Designing a minibinder against a DUF473 domain-containing protein

The target is a DUF473 domain-containing protein from the archaeal family Methanosarcinaceae, and the sequence used may be one domain of it.

Target sequence: MEYIALTGIADSVIEILKKHELRTLEIRNPQNFFGVLGLNAGDSVLLTSTSLQDLTDGTSGLIAKVIQKEISVHSFVSSNDLYIEERETLSARIQLECRHMARVRSVISNEIGKPVRVDARDISCYEAR

Starting binder, 63 residues: MKRYISDDDLFEALMRFMKGEIYRYIRRRGLTGEERAEVLSRLFDILREKVKEINRLLRAAAQ

In silico complex, binder last:
């Protein structure tokens, strides 16, 4: 099963999502930001605390459903001893609903400016009946 | 209030946002010369398309 992956998500955030089943995350990391751009409501996404650099076969992840997303531009102030600047930055908010676990089999794509994509085995969906 | 941003200003913001990631990517991959130029050219094309998508989403959210 192919998923967009959001990497480096704090373990505490993933545990909160598991416990409460629905959570909005704020995304300010560029790689994850492009992941969110590639997601639409109803899509599934893989969340992991593993960094992009360490993502490999056997990495565990949480599968969540995208409920909604929002892109925003924020102004912030950057200053030094000589002047103050106002600059724009980008962020995304993504509302997620916990579904099940999965395990990464391979990294399909991790090119800059594009979503991280993985092939993963669903754990909960693979019950033998 | 900056609900709307020009495509050019958004592209500059996106480049600033990406700057560290671009540098790290080039260094990690050991990209030099023509290969680096090709990767950067593809990235700029990708970012220009993303600017249009992001601005569309921002305009939709403002309505």
């Amino acid at each position: 099963m192919e998923y967009i992956a959001l990497t480096g998500i704090a373990d505490s955030v993933i545990e909160i999502l598991k416990k409460h089943e629905l959570r909005t995350l704020e995304i300010r990391n560029p790689q994850n930001f492009f992941g969110v751009l590639g997601l639409n409501a109803g899509d599934s996404v893989l969340l992991t605390s593993t960094s992009l650099q360490d993502l490999t076969d056997g990495t565990s992840g949480l599968i969540a459903k995208v409920i909604q997303k929002e892109i925003s531009v924020h102004s912030f102030v950057s200053s030094n001893d000589l002047y103050i600047e106002e600059r724009e930055t980008l962020s995304a908010r993504i509302q997620l609903e916990c579904r099940h676990m999965a395990r990464v089999r391979s990294v399909i794509s991790n090119e800059i400016g594009k979503p991280v994509r993985v092939d993963a085995r669903d754990i909960s969906c693979y019950e033998a009946r | 209030m900056k609900r709307y941003i020009s495509d050019d200003d958004l592209f500059e913001a996106l480049m600033r946002f990406m700057k560290g990631e671009i540098y790290r990517y080039i260094r990690r991959r050991g990209l030099t010369g023509e290969e680096r130029a090709e990767v950067l050219s593809r990235l700029f094309d990708i970012l220009r398309e993303k600017v249009k998508e992001i601005n569309r989403l921002l305009r939709a959210a403002a309505q």

The target's site combines a largely hydrophobic helical patch (P30, Q31, F33, F34, L37), strand residues (I71 to V73, R87 to L90) and a loop around I112. The binder approaches with two helices. Its first sets L14, F17 and M18 against the helical patch, while its second runs from L43, beside the target's loop, to L58, beside the strands.

Each candidate makes one or more replacements in the parent, the best binder so far. All structures and binding effects here are computed rather than measured, so they may be mistaken.

1. L57→H is predicted to be neutral, and the starting design remains the parent. On the second helix, the leucine only grazes target L37 and I71, whereas histidine rests against I71. This peripheral position seems able to accept a more polar side chain.

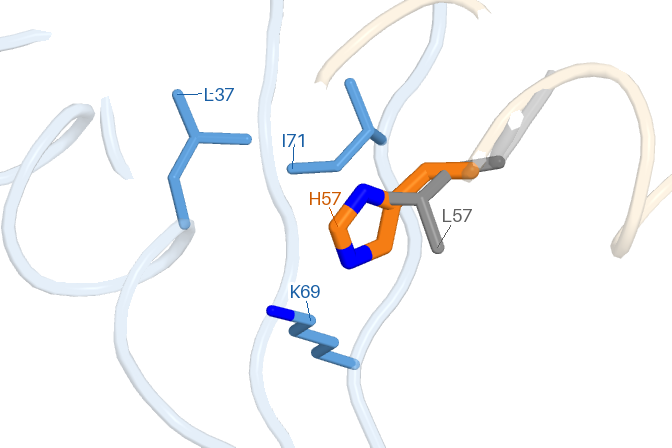
L57→H near target L37, K69 and I71, with the old side chain gray, the new one orange and the target's residues blue. Here and below, any dashes link polar atoms that lie close in one sampled model; the text follows the consensus of the predictions, so the two can differ.

2. L14→R, E21→D and K50→R together score far below the parent. Before the change, L14 lies against target F34 and L90, E21 against P30, and K50 against F34. Afterwards the model cannot place the binder reliably. Putting a charge into the hydrophobic surroundings of position 14 is a plausible cause, though it is not tested alone.

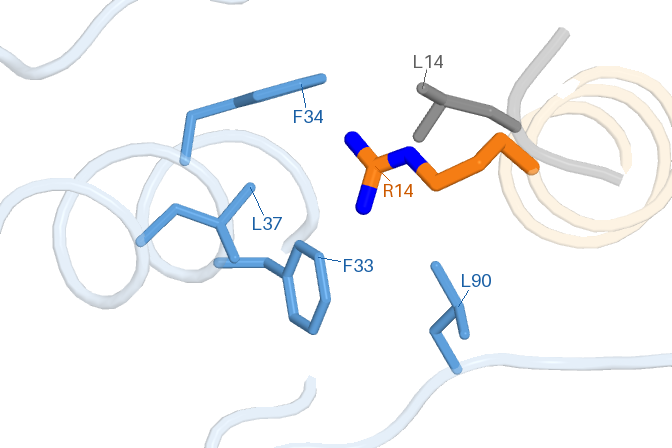
L14→R with target F33, F34, L37 and L90.

3. L14→F, Y25→V and R28→N, all on the first helix, come out behind in the prediction. In the parent, L14 meets target F34 and L90, Y25 meets I112, and binder R28 meets Q53. The candidate's placement is uncertain, so its contacts cannot tell us whether extra bulk at 14 or shorter reach at 25 and 28 is responsible.

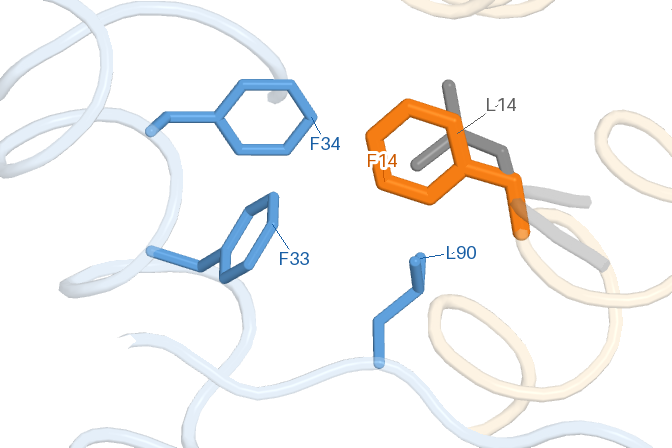
L14→F with target F33, F34 and L90.

4. With L14→K, E21→F and R29→A, the binder is far less likely to bind, by the model. No dependable arrangement emerges. Binder R29 has no stable contact to lose, and E21 lies against target P30. Suspicion falls again on a charge at 14, beside target F34 and L90, although a large ring at 21 could also interfere.

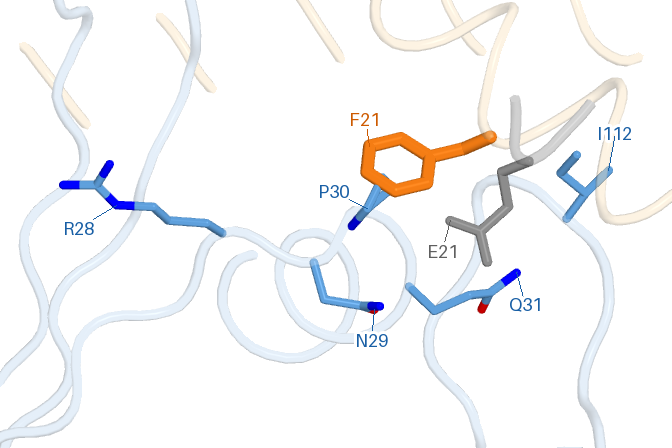
E21→F laid onto the parent's pose, with target R28, N29, P30, Q31 and I112.

5. A13→I is predicted to be strongly beneficial and gives the new parent. On the first helix, alanine reaches only target E88, while isoleucine extends across E88, T89 and L90. Binder I5 also gains contact with target V73. This replacement comes alone and so earns the credit, probably because its branched hydrocarbon fills space over the strand that a methyl group leaves empty.

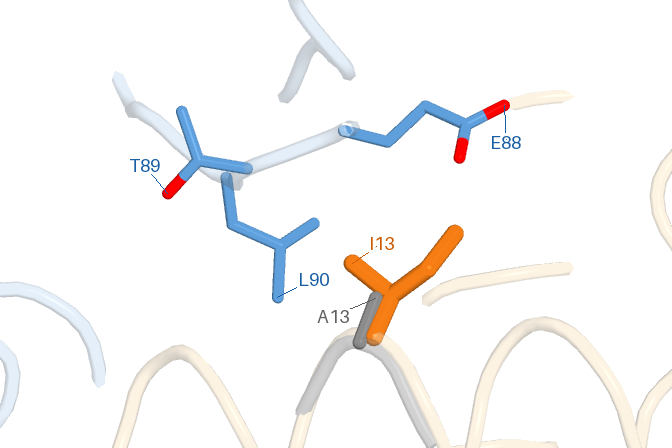
A13→I with target E88, T89 and L90.

6. E21→Q, I22→L and Y25→F score about level with the parent and are not kept. Position 21 trades contact with target P30 for hydrogen bonds to the side chain and backbone of Q31. Positions 22 and 25 stay against target I112, while binder I13 loses target T89. New hydrogen bonds need not bring a net gain, since polar groups give up water to form them.

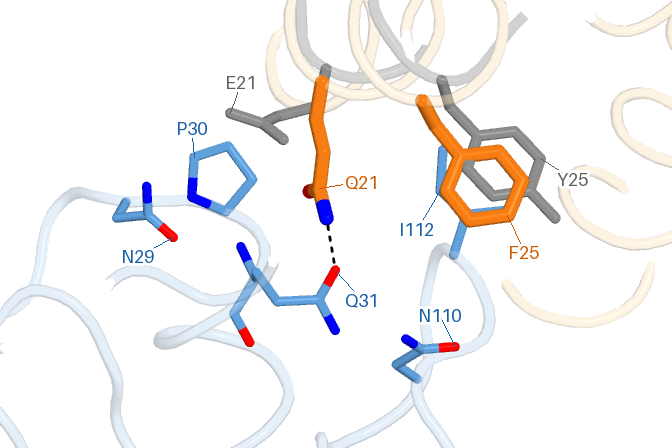
E21→Q and Y25→F with target P30, Q31, N110 and I112.

7. The modelled interaction gets weaker with L58→K. Near the end of the second helix, leucine covers target I71, S72 and V73, but lysine retains only V73. Binder L57 also loses target I71, although L14 gains target F34. This stretch of strand appears to prefer a hydrophobic partner to a flexible, charged one.

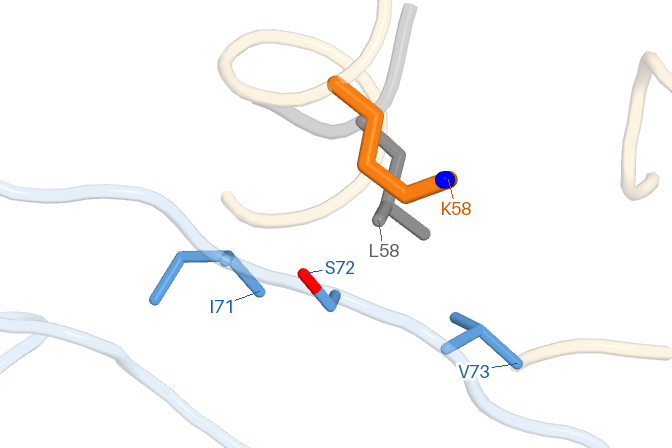
L58→K with target I71, S72 and V73.

8. I13→F with E53→V comes out far behind in the prediction. Phenylalanine keeps target T89 and L90 but loses E88, and position 53 gives up a faint contact with target L37. Binder R16 loses its salt bridge to E88, and L90 now meets binder L10 and I54 instead of L14 and F17. This rearrangement suggests that the ring is too bulky for position 13.

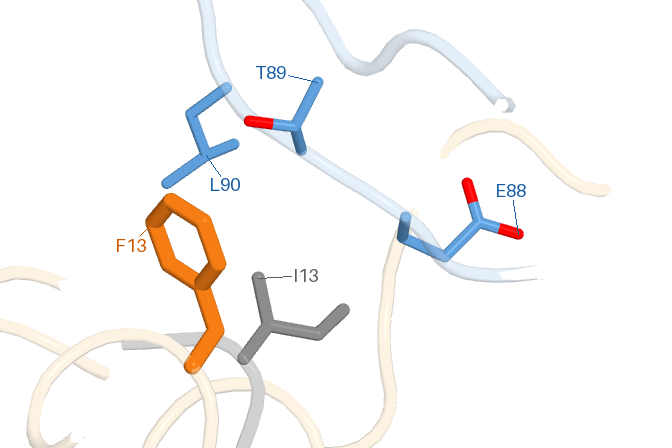
I13→F with target E88, T89 and L90.

9. I13→E and F17→L are predicted to be strongly deleterious. The parent's I13 spans target E88 to L90, and its F17 sits among target R28, P30, F33 and L90. The candidate finds no convincing placement. Glutamate may be repelled by E88, and leucine may underfill the ring's space, but the effects cannot be separated.

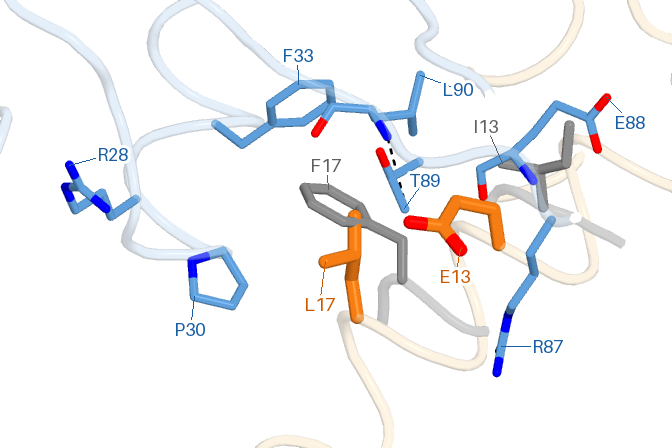
I13→E and F17→L with target R28, P30, F33 and R87 to L90.

10. The candidate carrying L14→K, I22→L and E53→A scores far below the parent. Beforehand, L14 touches target L90, I22 touches I112, and E53 skims L37; the new contacts are uncertain. Because I22→L also appears in a neutral candidate and E53 has little contact, lysine at the hydrophobic position 14 is the likeliest cause.

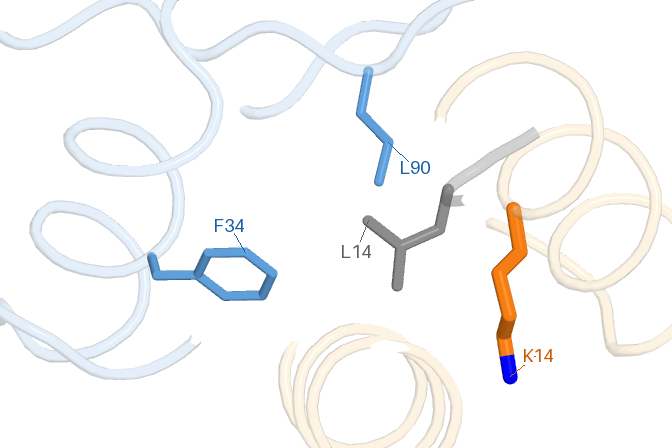
L14→K with target F34 and L90.

11. K2→Q, I13→W and L43→H make binding much less likely, by the model. K2 has no lasting contact in this parent, whereas I13 covers target E88 to L90 and L43 meets target I112. Without a reliable structure for the candidate, we can only infer that tryptophan crowds the strand or that polar histidine suits I112 poorly.

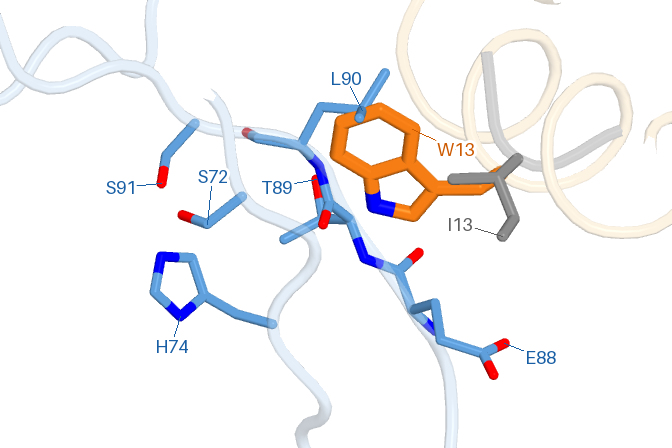
I13→W laid onto the parent's pose, with target S72, H74 and E88 to S91.

12. Y25→R, E53→K and L57→F score below the parent. Arginine keeps target I112 and adds hydrogen bonds to Q31 and the N110 backbone. Lysine bonds to the backbone of target L37, a residue the glutamate only brushes, and position 57 stays on target I71. Binder L14 gains target F34, but I13 loses target L90. That loss may matter, though the contacts do not clearly explain the result.

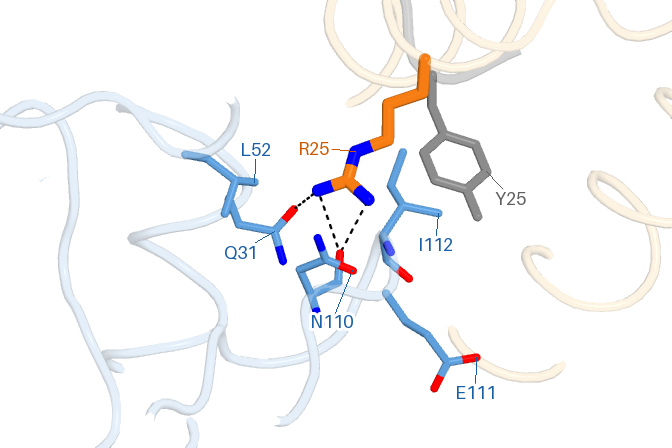
Y25→R with target Q31, L52 and N110 to I112.

13. With R16→K and M18→Q, the modelled interaction gets much weaker. In the parent, R16 forms a salt bridge with target E88 despite the nearby positive R87, and M18 lies against target F34 and I112. The candidate has no trustworthy pose. An amide may be too polar for those hydrophobic neighbours, and lysine may reproduce arginine's pairing poorly.

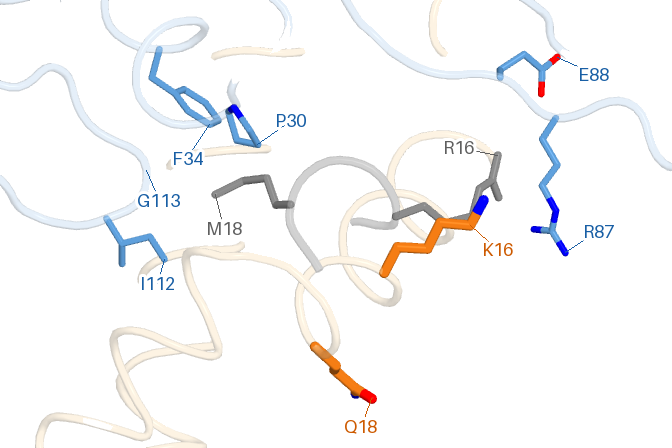
M18→Q and R16→K laid onto the parent's pose, with target F34, R87, E88 and I112.

14. M18→A, E21→L and E53→V come out ahead in the prediction, and all pass into the new parent. Alanine gives up methionine's packing against target F34 and I112, only skimming P30 and F34. Leucine at 21 reaches target P30, Q31, F34 and I112, where glutamate meets only P30, so it plausibly takes over methionine's role. V53 makes no consistent contact here, while binder L14 gains target F34 and I46 gains target G113. The credit belongs to the combination.

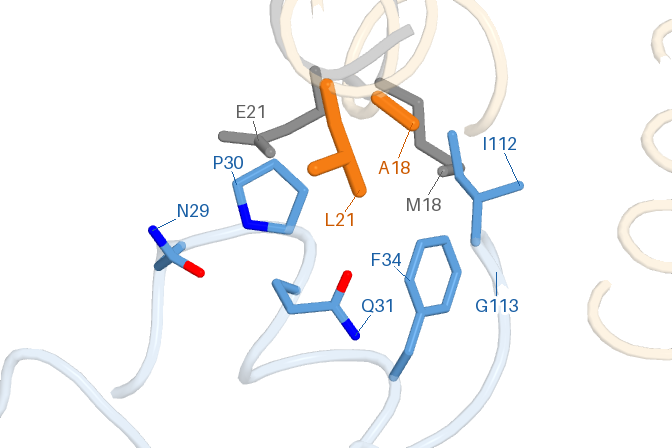
E21→L and M18→A with target P30, Q31, F34, I112 and G113.

15. L21→D, I22→E and R28→S are predicted to be highly deleterious. They replace the leucine spanning target P30, Q31, F34 and I112, the isoleucine on I112 and the arginine on Q53. The model no longer settles on a binding arrangement. Carboxylates are costly to remove from water, which probably makes them poor partners for this hydrophobic surface.

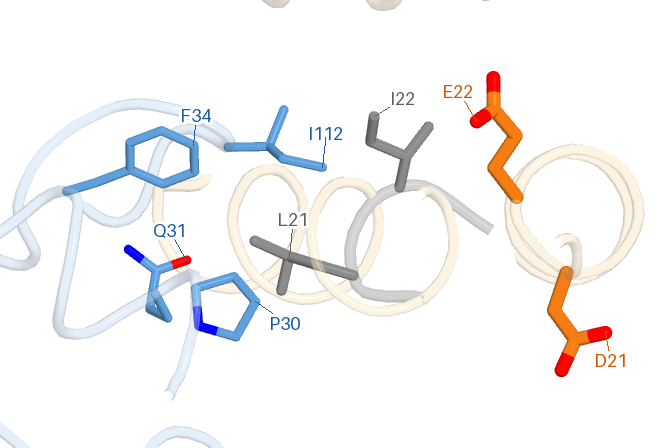
L21→D and I22→E laid onto the parent's pose, with target P30, Q31, F34 and I112.

16. M1→S with K50→Q scores above the parent and replaces it. Neither residue at position 1 holds a target contact. On the second helix, glutamine keeps lysine's contact with target L37 and adds a hydrogen bond to the G113 backbone. Binder I46 gains target E111, although L58 loses target S72 and R42 approaches the like-charged target K114. Anchoring the target's loop through a neutral amide is a reasonable explanation, but K50→Q is not tested alone.

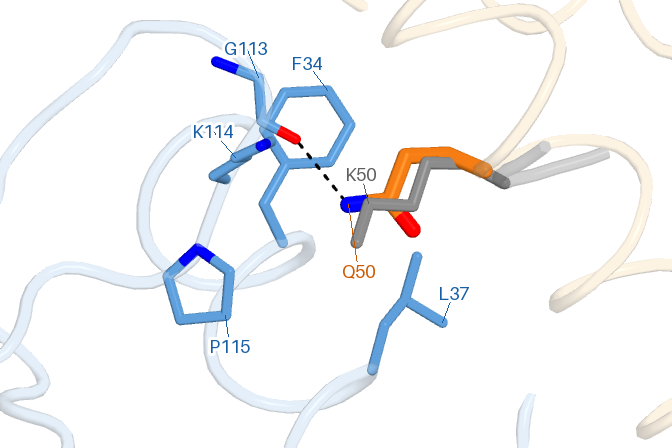
K50→Q with target F34, L37, G113, K114 and P115.

17. Y25→M and L58→E leave the design far less likely to bind, by the model. The parent's Y25 rests on target I112 and its L58 on target I71 and V73, while the candidate cannot be positioned with confidence. Given the earlier lysine result, a charge at 58 is the stronger suspect.

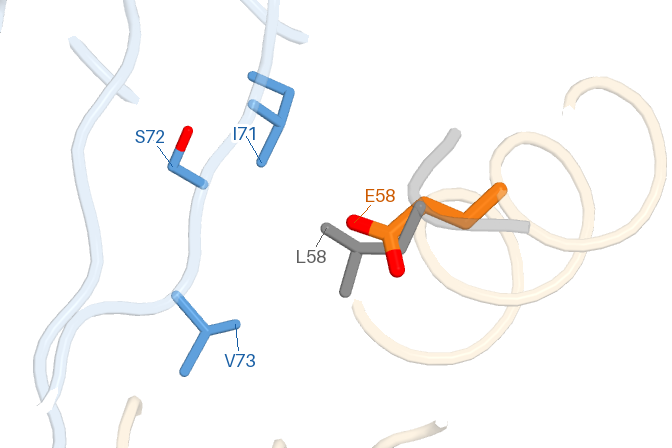
L58→E laid onto the parent's pose, with target I71, S72 and V73.

18. L10→K, L47→M and L58→I fall far behind in the prediction. Position 10 loses its light touch on target V73 and L90. Methionine preserves the contact of position 47 with target F34, but binder L21 loses that ring. Isoleucine at 58 fails to hold target I71 and V73, suggesting that shape matters there as well as hydrophobicity, though any of these replacements may contribute.

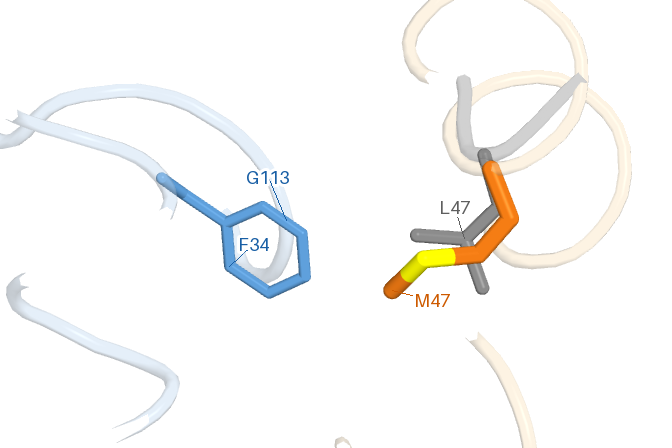
L47→M with target F34 and G113.

The best design is candidate 16, which carries M1→S, A13→I, M18→A, E21→L, K50→Q and E53→V. It scores far above the start, and its interface is predicted with confidence.

Final binder: SKRYISDDDLFEILMRFAKGLIYRYIRRRGLTGEERAEVLSRLFDILREQVKVINRLLRAAAQ

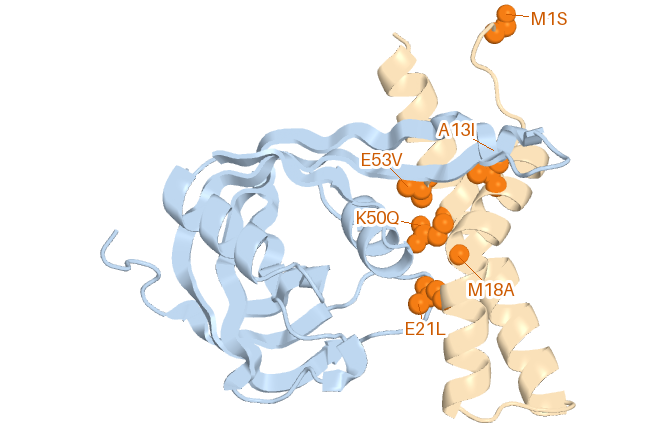
The whole final complex, with the target pale blue, the binder pale orange and the side chains that differ from the start as orange spheres.

The predictions favor a closely fitted hydrophobic face. On the binder's first helix, the clearest preference is isoleucine at 13, over target E88 to L90. Beside it, L14 and F17 together cover target F33, F34 and L90, and L21, accompanied by a small residue at 18, links the helical patch to target I112. On the second helix, L43, I46, L47 and I54 continue that face, and leucine is favored at 58, against target I71 and V73.

The favored design supplements this packing with polar links: binder R16 to target E88, R42 to target E111, and Q50 to the target's G113 backbone. Binder position 57 appears more permissive. The predictions argue against charge at binder 58 and, on evidence from combined replacements, against aromatic or acidic residues at 13, positive charge at 14 and acids at 21 and 22. They give no reason to add hydrogen bonds at the expense of the packing around binder I13.